The nanobody covers a mostly hydrophobic surface on V-type ATP synthase subunit F from Actinomycetes, where a helix lies beside a group of strands.

Target: MSRHGVVVALGEEERVQGFALAGVRVVPAQDGTSVLEAWRELAPDAVVVILTRKAAQALGTRVRDSAALTVVLPR

Starting nanobody: QVQLQESGGGLVQAGGSLRLSCAASGSISSYDLMGWYRQAPGKQREFVAISIGGKTNEAGSVKGRFTISRDNAKNTVYLQMNSLEPEDTAVYYCNVFVGNAAYWGQGTQVTVSA

A model of the two together, with the target as the first chain:
């Protein structure tokens, strides 16, 4: 059944918290360790992951291993 | 400020098609989120489709039937809805996320009769 899908935003809280008002699930992560942990626990129903630049830097090439579509914010 | 104008909703028989449009005023870049959500009576608003950073995706429940597209020159996002089912009946909302602020349209009603 699922079907549905969620859009997730992952990165520094001050950069991502506003996405909640746009219907996006926000996962705050302030440093590389937190980003990696959040990535490993990423919900299987995530279909799009919006990453801050720092979050994307912490993940490196790991973004290519996900089935979810990833988008890195330009700032 | 961003203003959104949705159009294209209506009443359609099952199996039919509709195309929704949402035009945004103001400065919108291709990296700003534009998307579609829907809400049926008594249910929570649910994700339908998103366009951001030159990429698009649709929810699994509508993938293959609904397609989002975007014309950045017109600041407009579209939702092509094919093979409509009564369960697709809902108010469809366009949204935009720009400059750490979310903007939502007023919604357009889609009703699919059996």
């Amino acid at each position: 059944m699922s079907r549905h899908g969620v859009v997730v935003a992952l990165g520094e809280e001050e950069r991502v918290q506003g996405f909640a008002l746009a219907g996006v699930r926000v996962v705050p992560a302030q440093d590389g360790t937190s980003v990696l942990e959040a990535w490993r626990e990423l919900a299987p129903d995530a279909v799009v992951v919006i990453l801050t630049r720092k979050a994307a830097q912490a993940l490196g090439t790991r973004v290519r291993d996900s089935a979810a579509l990833t988008v890195v914010l330009p700032r | 400020q961003v203003q959104l104008q949705e159009s294209g909703g209506g009443l359609v028989q099952a199996g039919g098609s509709l195309r929704l449009s949402c035009a945004a005023s103001g400065s919108i870049s291709s990296y700003d989120l534009m998307g579609w959500y829907r809400q049926a009576p008594g249910k929570q608003r649910e994700f339908v489709a998103i366009s951001i950073g030159g990429k698009t995706n649709e929810a699994g429940s509508v993938k293959g039937r609904f397609t989002i597209s975007r014309d950045n020159a017109k600041n407009t996002v579209y939702l092509q809805m094919n093979s409509l089912e009564p369960e697709d009946t809902a108010v469809y909302y366009c949204n935009v996320f720009v400059g750490n602020a979310a903007y939502w349209g007023q919604g357009t009603q889609v009703t699919v009769s059996a």

All structures and effects here come from computational prediction, and none has been confirmed by experiment. Residues are numbered sequentially along each chain, not by an antibody scheme.

At the start, CDR3 and the nearby framework meet the target's helix around F19 and A22, while CDR2 lies across strand residues including V48 and V71. Each variant is built on the running best and compared with it.

## Variant 1

With Y31->G and L33->M in CDR1 and F97->Y in CDR3, the nanobody is predicted to bind much more tightly. G31 gives up the contact with target P74. The flexible M33 keeps target F19 and adds V24, while Y97 covers target G18, F19 and A22 as phenylalanine did. Framework E46, F47 and S61 also gain contacts with target H4. No substitution can be credited alone, and all three enter the running best.

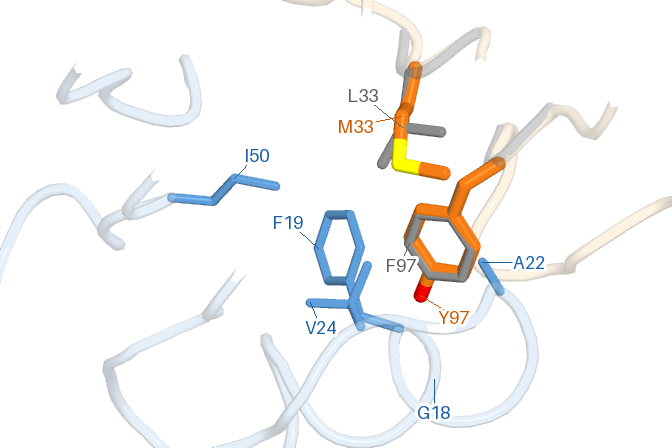
F97->Y and L33->M near target G18, F19, A22 and V24, with old side chains gray, new ones orange and target residues blue. Throughout, dashed lines are the polar contacts of just the one model drawn; some don't hold up in repeat predictions, and the text doesn't count them.

## Variant 2

I52->L and A59->V in CDR2, together with Y97->H, sharply decrease predicted affinity. Binder I52 had rested against target I50 and V71, A59 against H4, and Y97 against the helix. The variant has no reliable placement, so the cause stays open.

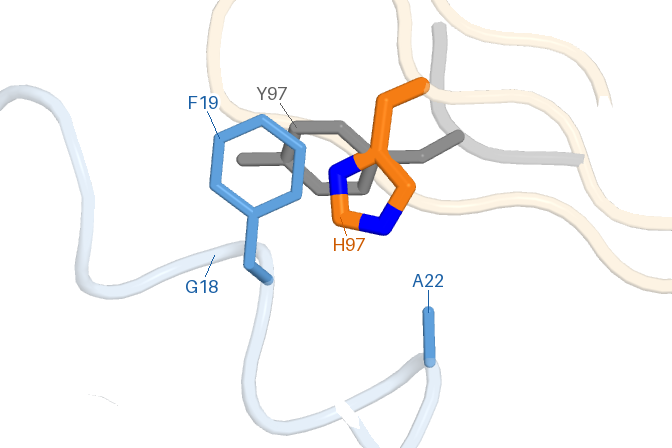
Y97->H beside target G18, F19 and A22.

## Variant 3

Combining K55->R in CDR2 with Y97->F and A101->V in CDR3 is predicted to impair binding severely. K55 had touched target L69 and V71 and hydrogen-bonded to the T70 backbone, whereas A101 had no lasting contact. The modelled complex is too uncertain to separate the three effects.

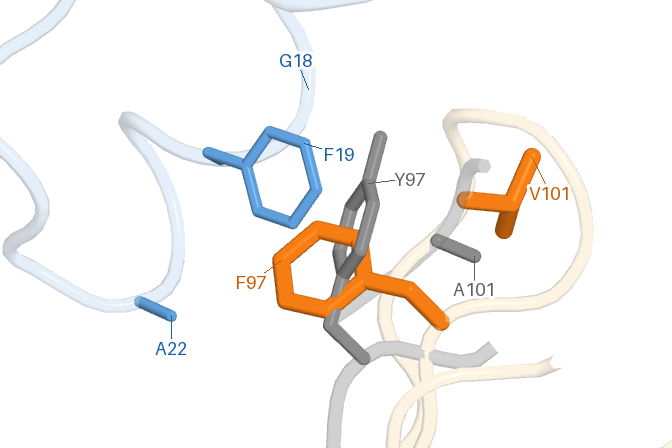
Y97->F and A101->V, with target G18, F19 and A22.

## Variant 4

The pair T56->I and Y97->W is predicted to bind far more weakly. In CDR2, T56 only grazed target L69. Tryptophan may be too large for the tyrosine's place on the helix, though no dependable structure emerges to show this.

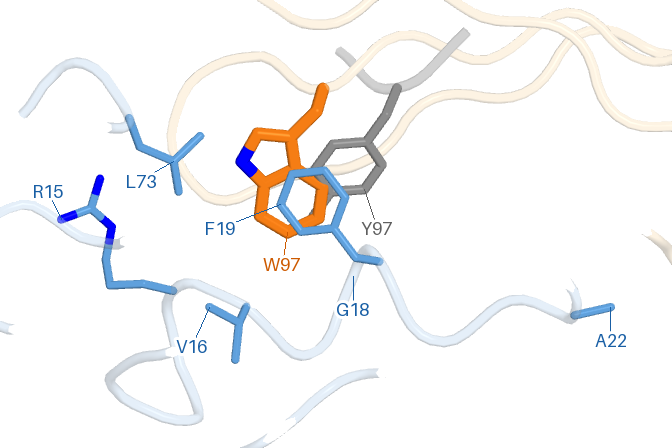
Y97->W among target residues including G18, F19 and A22.

## Variant 5

After M33->L and the CDR3 substitution N95->H, predicted affinity decreases steeply. The binding mode becomes unclear. Leucine had not reached target V24 in the starting design, and a histidine ring may be unable to reproduce the hydrogen bond from N95 to the target's A22 backbone.

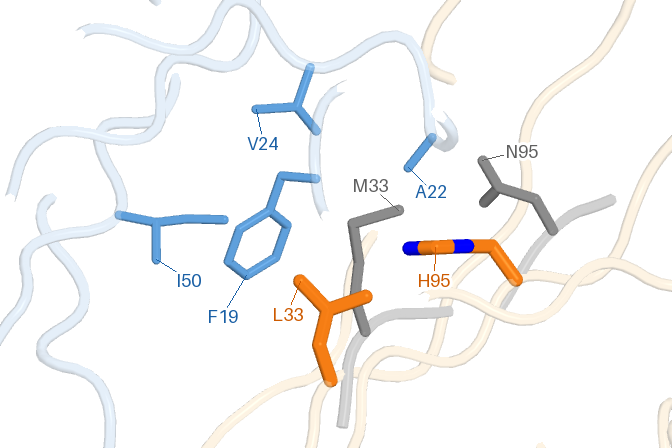
M33->L and N95->H near target F19, A22 and V24.

## Variant 6

I52->S with A102->S in CDR3 is predicted to weaken binding greatly. Both put a hydroxyl where a nonpolar side chain met nonpolar target residues: I50 and V71 for the first, L21 and A22 for the second. That mismatch is plausible, but the new contacts cannot be established.

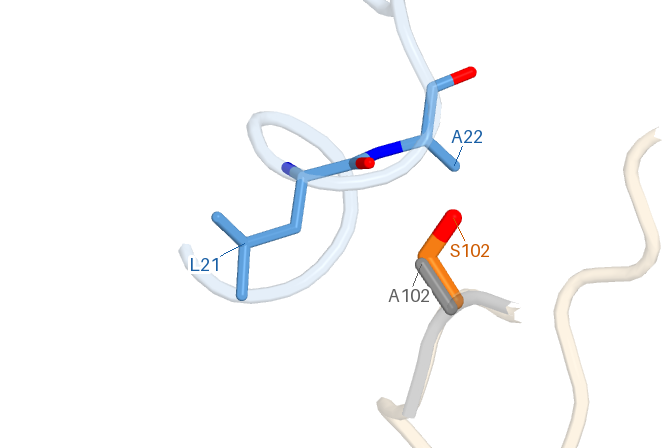
A102->S by target L21 and A22, with the variant overlaid on the earlier design's pose.

## Variant 7

Carrying N95->S and Y97->N, the nanobody is predicted to bind much more weakly. It finds no convincing position on the target. Serine may be too short to reach the target's A22 backbone, and asparagine offers no ring to cover G18 and F19.

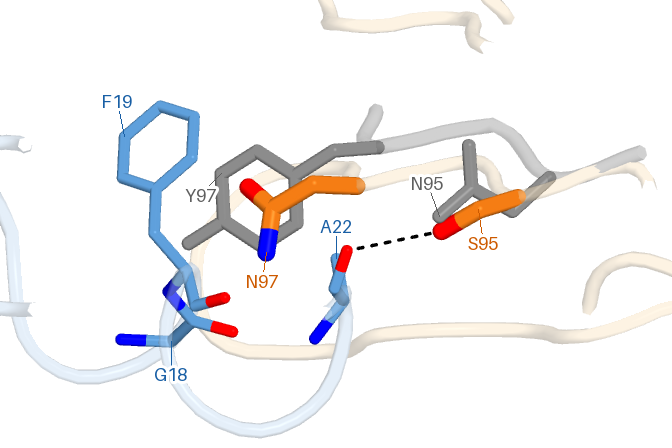
Y97->N and N95->S facing target G18, F19 and A22.

## Variant 8

N95->E alone causes a large decrease in predicted affinity. The docking is uncertain, but chemistry suggests a reason. Asparagine can donate a hydrogen bond to the backbone carbonyl of target A22, whereas the longer, negatively charged glutamate cannot.

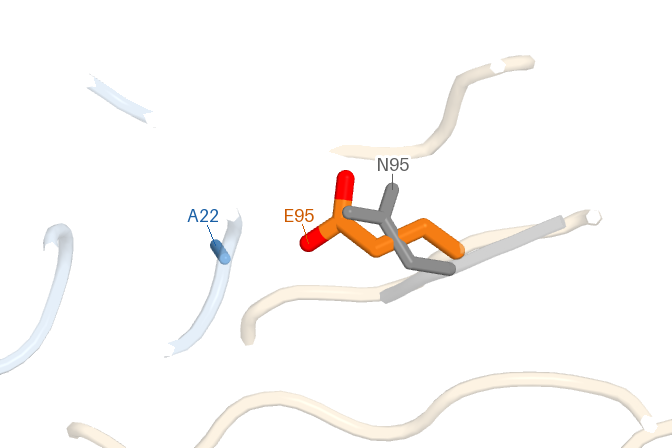
N95->E next to target A22.

## Variant 9

Together, M33->F and Y97->F are predicted to impair binding heavily. F33 still meets target F19 and V24, and F97 still covers G18, F19 and A22. Binder G60 loses a backbone hydrogen bond with target R3. With so much retained, the contacts hardly explain the size of the drop.

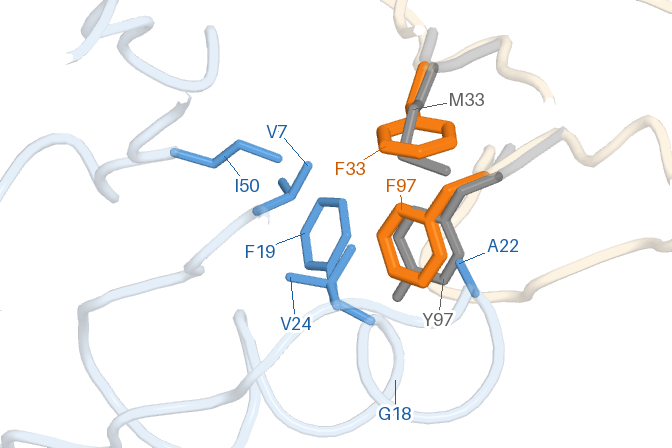
Y97->F and M33->F among target residues including G18, F19, A22 and V24.

## Variant 10

A59->T leaves predicted affinity about the same. Threonine trades alanine's contact with target H4 for a hydrogen bond to the G5 backbone, while binder F47 loses its backbone bond to H4 and G60 loses those to R3 and H4. Gain and losses may offset each other. The running best keeps A59.

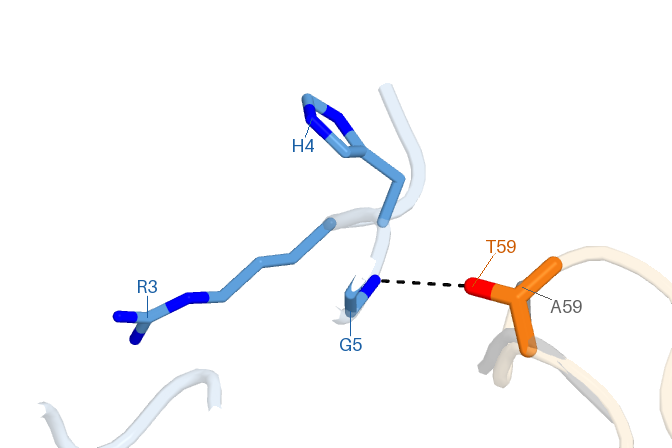
A59->T beside target R3, H4 and G5.

## Variant 11

G99->D in CDR3 is predicted to improve binding. Neither residue makes a persistent contact with the target, so the interface offers no direct explanation. Aspartate might restrict the loop's flexibility. D99 joins the running best.

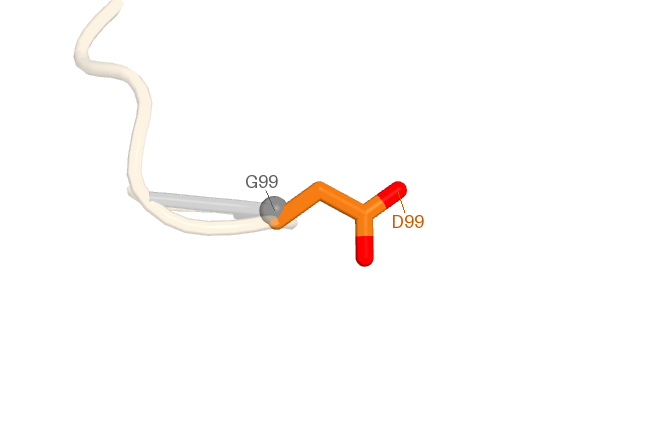
G99->D, with no target residue near enough to be drawn.

## Variant 12

With I52->F, K55->Q and N57->L, all in CDR2, predicted affinity decreases dramatically. No well-defined complex results. Leucine cannot make the side-chain hydrogen bond that N57 offered the target's V47 backbone, and phenylalanine may crowd target I50 and V71.

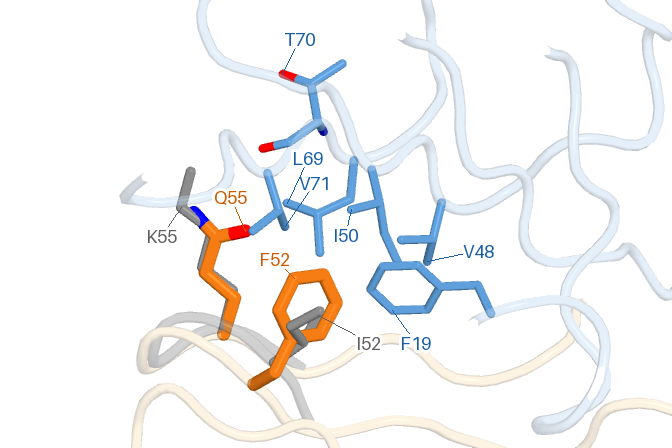
I52->F and K55->Q near target I50, L69, T70 and V71, superimposed on the earlier design's pose.

## Variant 13

I52->L paired with Y97->F is predicted to bind far more weakly. Both new side chains keep their predecessors' target partners, but binder F47, A59 and G60 lose contacts with target H4. Similar losses were tolerated in variant 10, so altered shape at 52 or the missing hydroxyl at 97 may matter more.

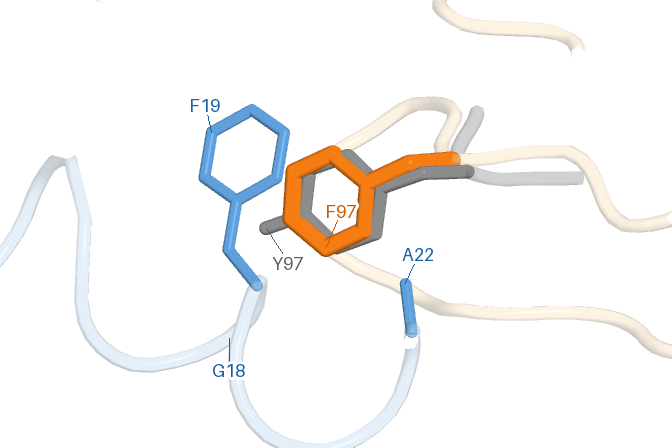
Y97->F against target G18, F19 and A22.

## Variant 14

On its own, Y97->I is predicted to impair binding substantially. The nanobody's placement becomes unreliable. Hydrophobicity is evidently not enough here: a branched side chain probably cannot lie across target G18, F19 and A22 as a flat ring does.

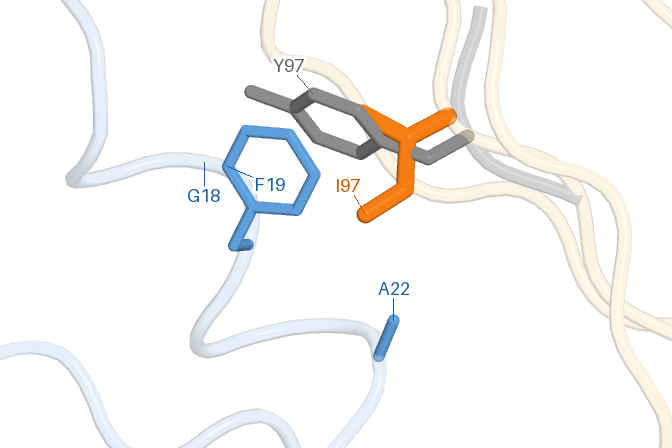
Y97->I alongside target G18, F19 and A22.

## Variant 15

The substitutions I50->V and I52->E in CDR2, plus Y97->E, bring a steep decrease in predicted affinity. Valine shortens the side chain that touched target V7, and the glutamates bring charge to nonpolar parts of the strands and helix. Burying those charges is probably costly, although the geometry remains unresolved.

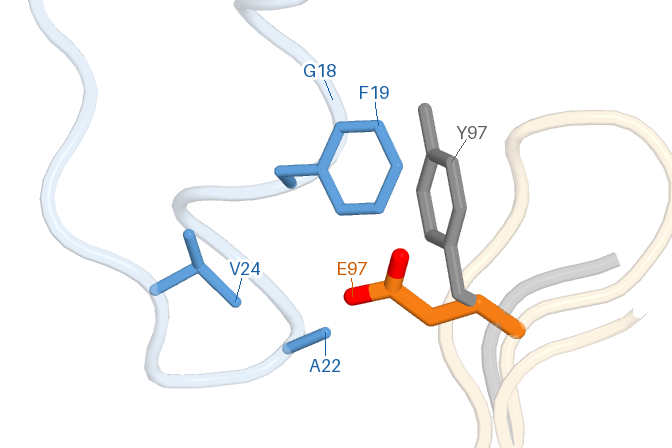
Y97->E near target G18, F19, A22 and V24, with the variant placed in the earlier design's pose.

## Variant 16

With G53->L and K55->R in CDR2, the nanobody is predicted to bind more tightly. Glycine only brushed target V71, whereas leucine sits against both V71 and P74. Arginine keeps target L69 and V71 but drops lysine's hydrogen bond to T70. The added hydrophobic contact is a likely contributor, though neither substitution is tested alone. Both pass into the running best.

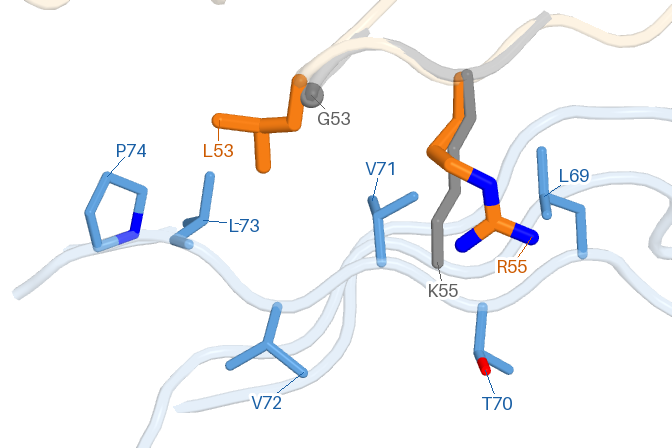
K55->R and G53->L along target residues L69 to P74.

## Variant 17

A59->N and A102->W are together predicted to impair binding badly. The alanines had fitted against target H4 and against L21 and A22, respectively. Tryptophan may be too bulky so close to the helix, but there is no trustworthy model of the new interface.

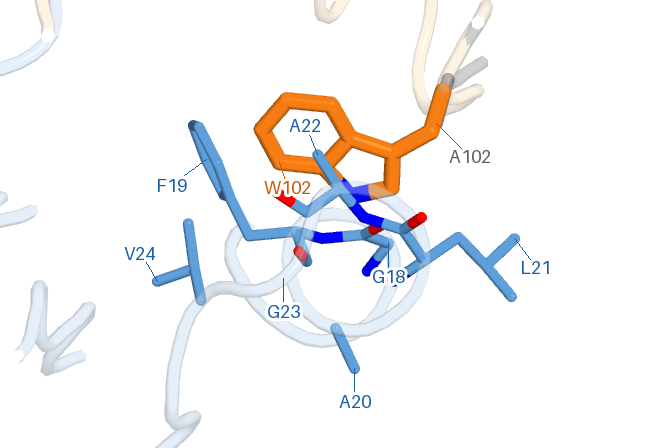
A102->W by target residues G18 to V24, overlaid on the earlier design's pose.

## Variant 18

For M33->F, L53->W and Y97->F, predicted affinity decreases greatly. F33 adds target A22 to its partners, and W53 keeps V71 and P74. In the running best, Y97 now hydrogen-bonds to the target's F19 backbone, which F97 cannot do. Every variant containing Y97->F fares poorly, suggesting that the hydroxyl matters, though other substitutions always accompany it.

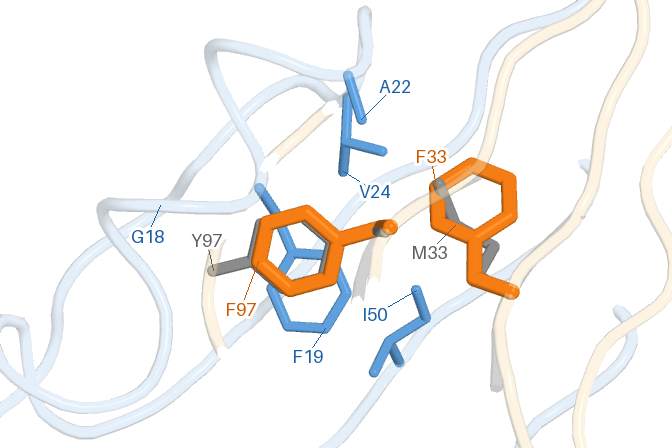
Y97->F and M33->F around target G18, F19, A22 and V24.

## Variant 19

Introducing I50->S, R55->H and E58->D in CDR2 is predicted to make binding much weaker. Binder I50 had touched target V7 and V48, R55 had reached L69 and V71, and E58 only skimmed V47. Shorter side chains may leave these strands uncovered, but the predicted arrangement is too doubtful to tell.

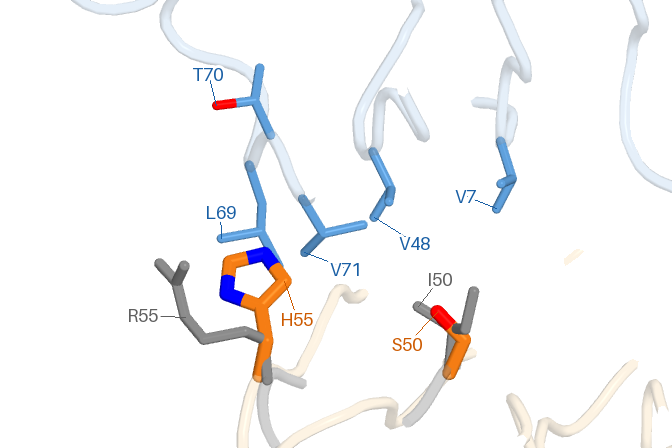
R55->H and I50->S near target V7, V48, L69 and V71, superimposed on the earlier design's pose.

## The overall best

Variant 16 is the best design, carrying Y31->G, L33->M, G53->L, K55->R, F97->Y and G99->D. Its interface is modelled with confidence, and it is predicted to bind much more tightly than the starting nanobody.

Final nanobody: QVQLQESGGGLVQAGGSLRLSCAASGSISSGDMMGWYRQAPGKQREFVAISILGRTNEAGSVKGRFTISRDNAKNTVYLQMNSLEPEDTAVYYCNVYVDNAAYWGQGTQVTVSA

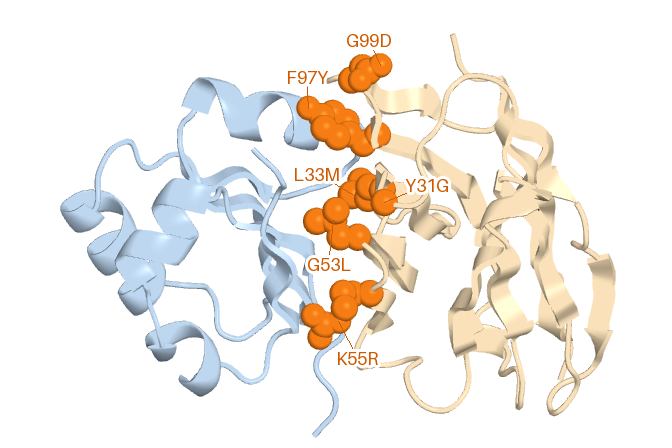
The whole final complex, with the target pale blue, the binder pale orange and side chains that differ from the start as orange spheres.

## What this target wants

At the target's helix, the predictions favor tyrosine at binder position 97, with its ring over G18, F19 and A22 and its hydroxyl available to the backbone. They also favor a flexible methionine at 33, a hydrogen-bond-donating asparagine at 95 and a small alanine at 102. Framework Y37 and W104 add hydrogen bonds to the target backbone between L21 and G23.

Across the target's strands, the favored binder residues are hydrophobic F47, I50, I52 and L53, a long side chain at 55, and N57 for its bond to the V47 backbone. Binder E46, F47 and residues 59 to 61 hold the target's loop around H4, where alanine or threonine serves at 59. Aspartate is preferred to glycine at 99 despite making no steady contact.

The clearest things to avoid are glutamate at 95 and isoleucine at 97, each predicted to be very damaging alone. Other replacements for Y97, polar residues at 50 or 52, and aromatic rings at 33 or 102 also look unfavorable, although that evidence comes only from combined substitutions.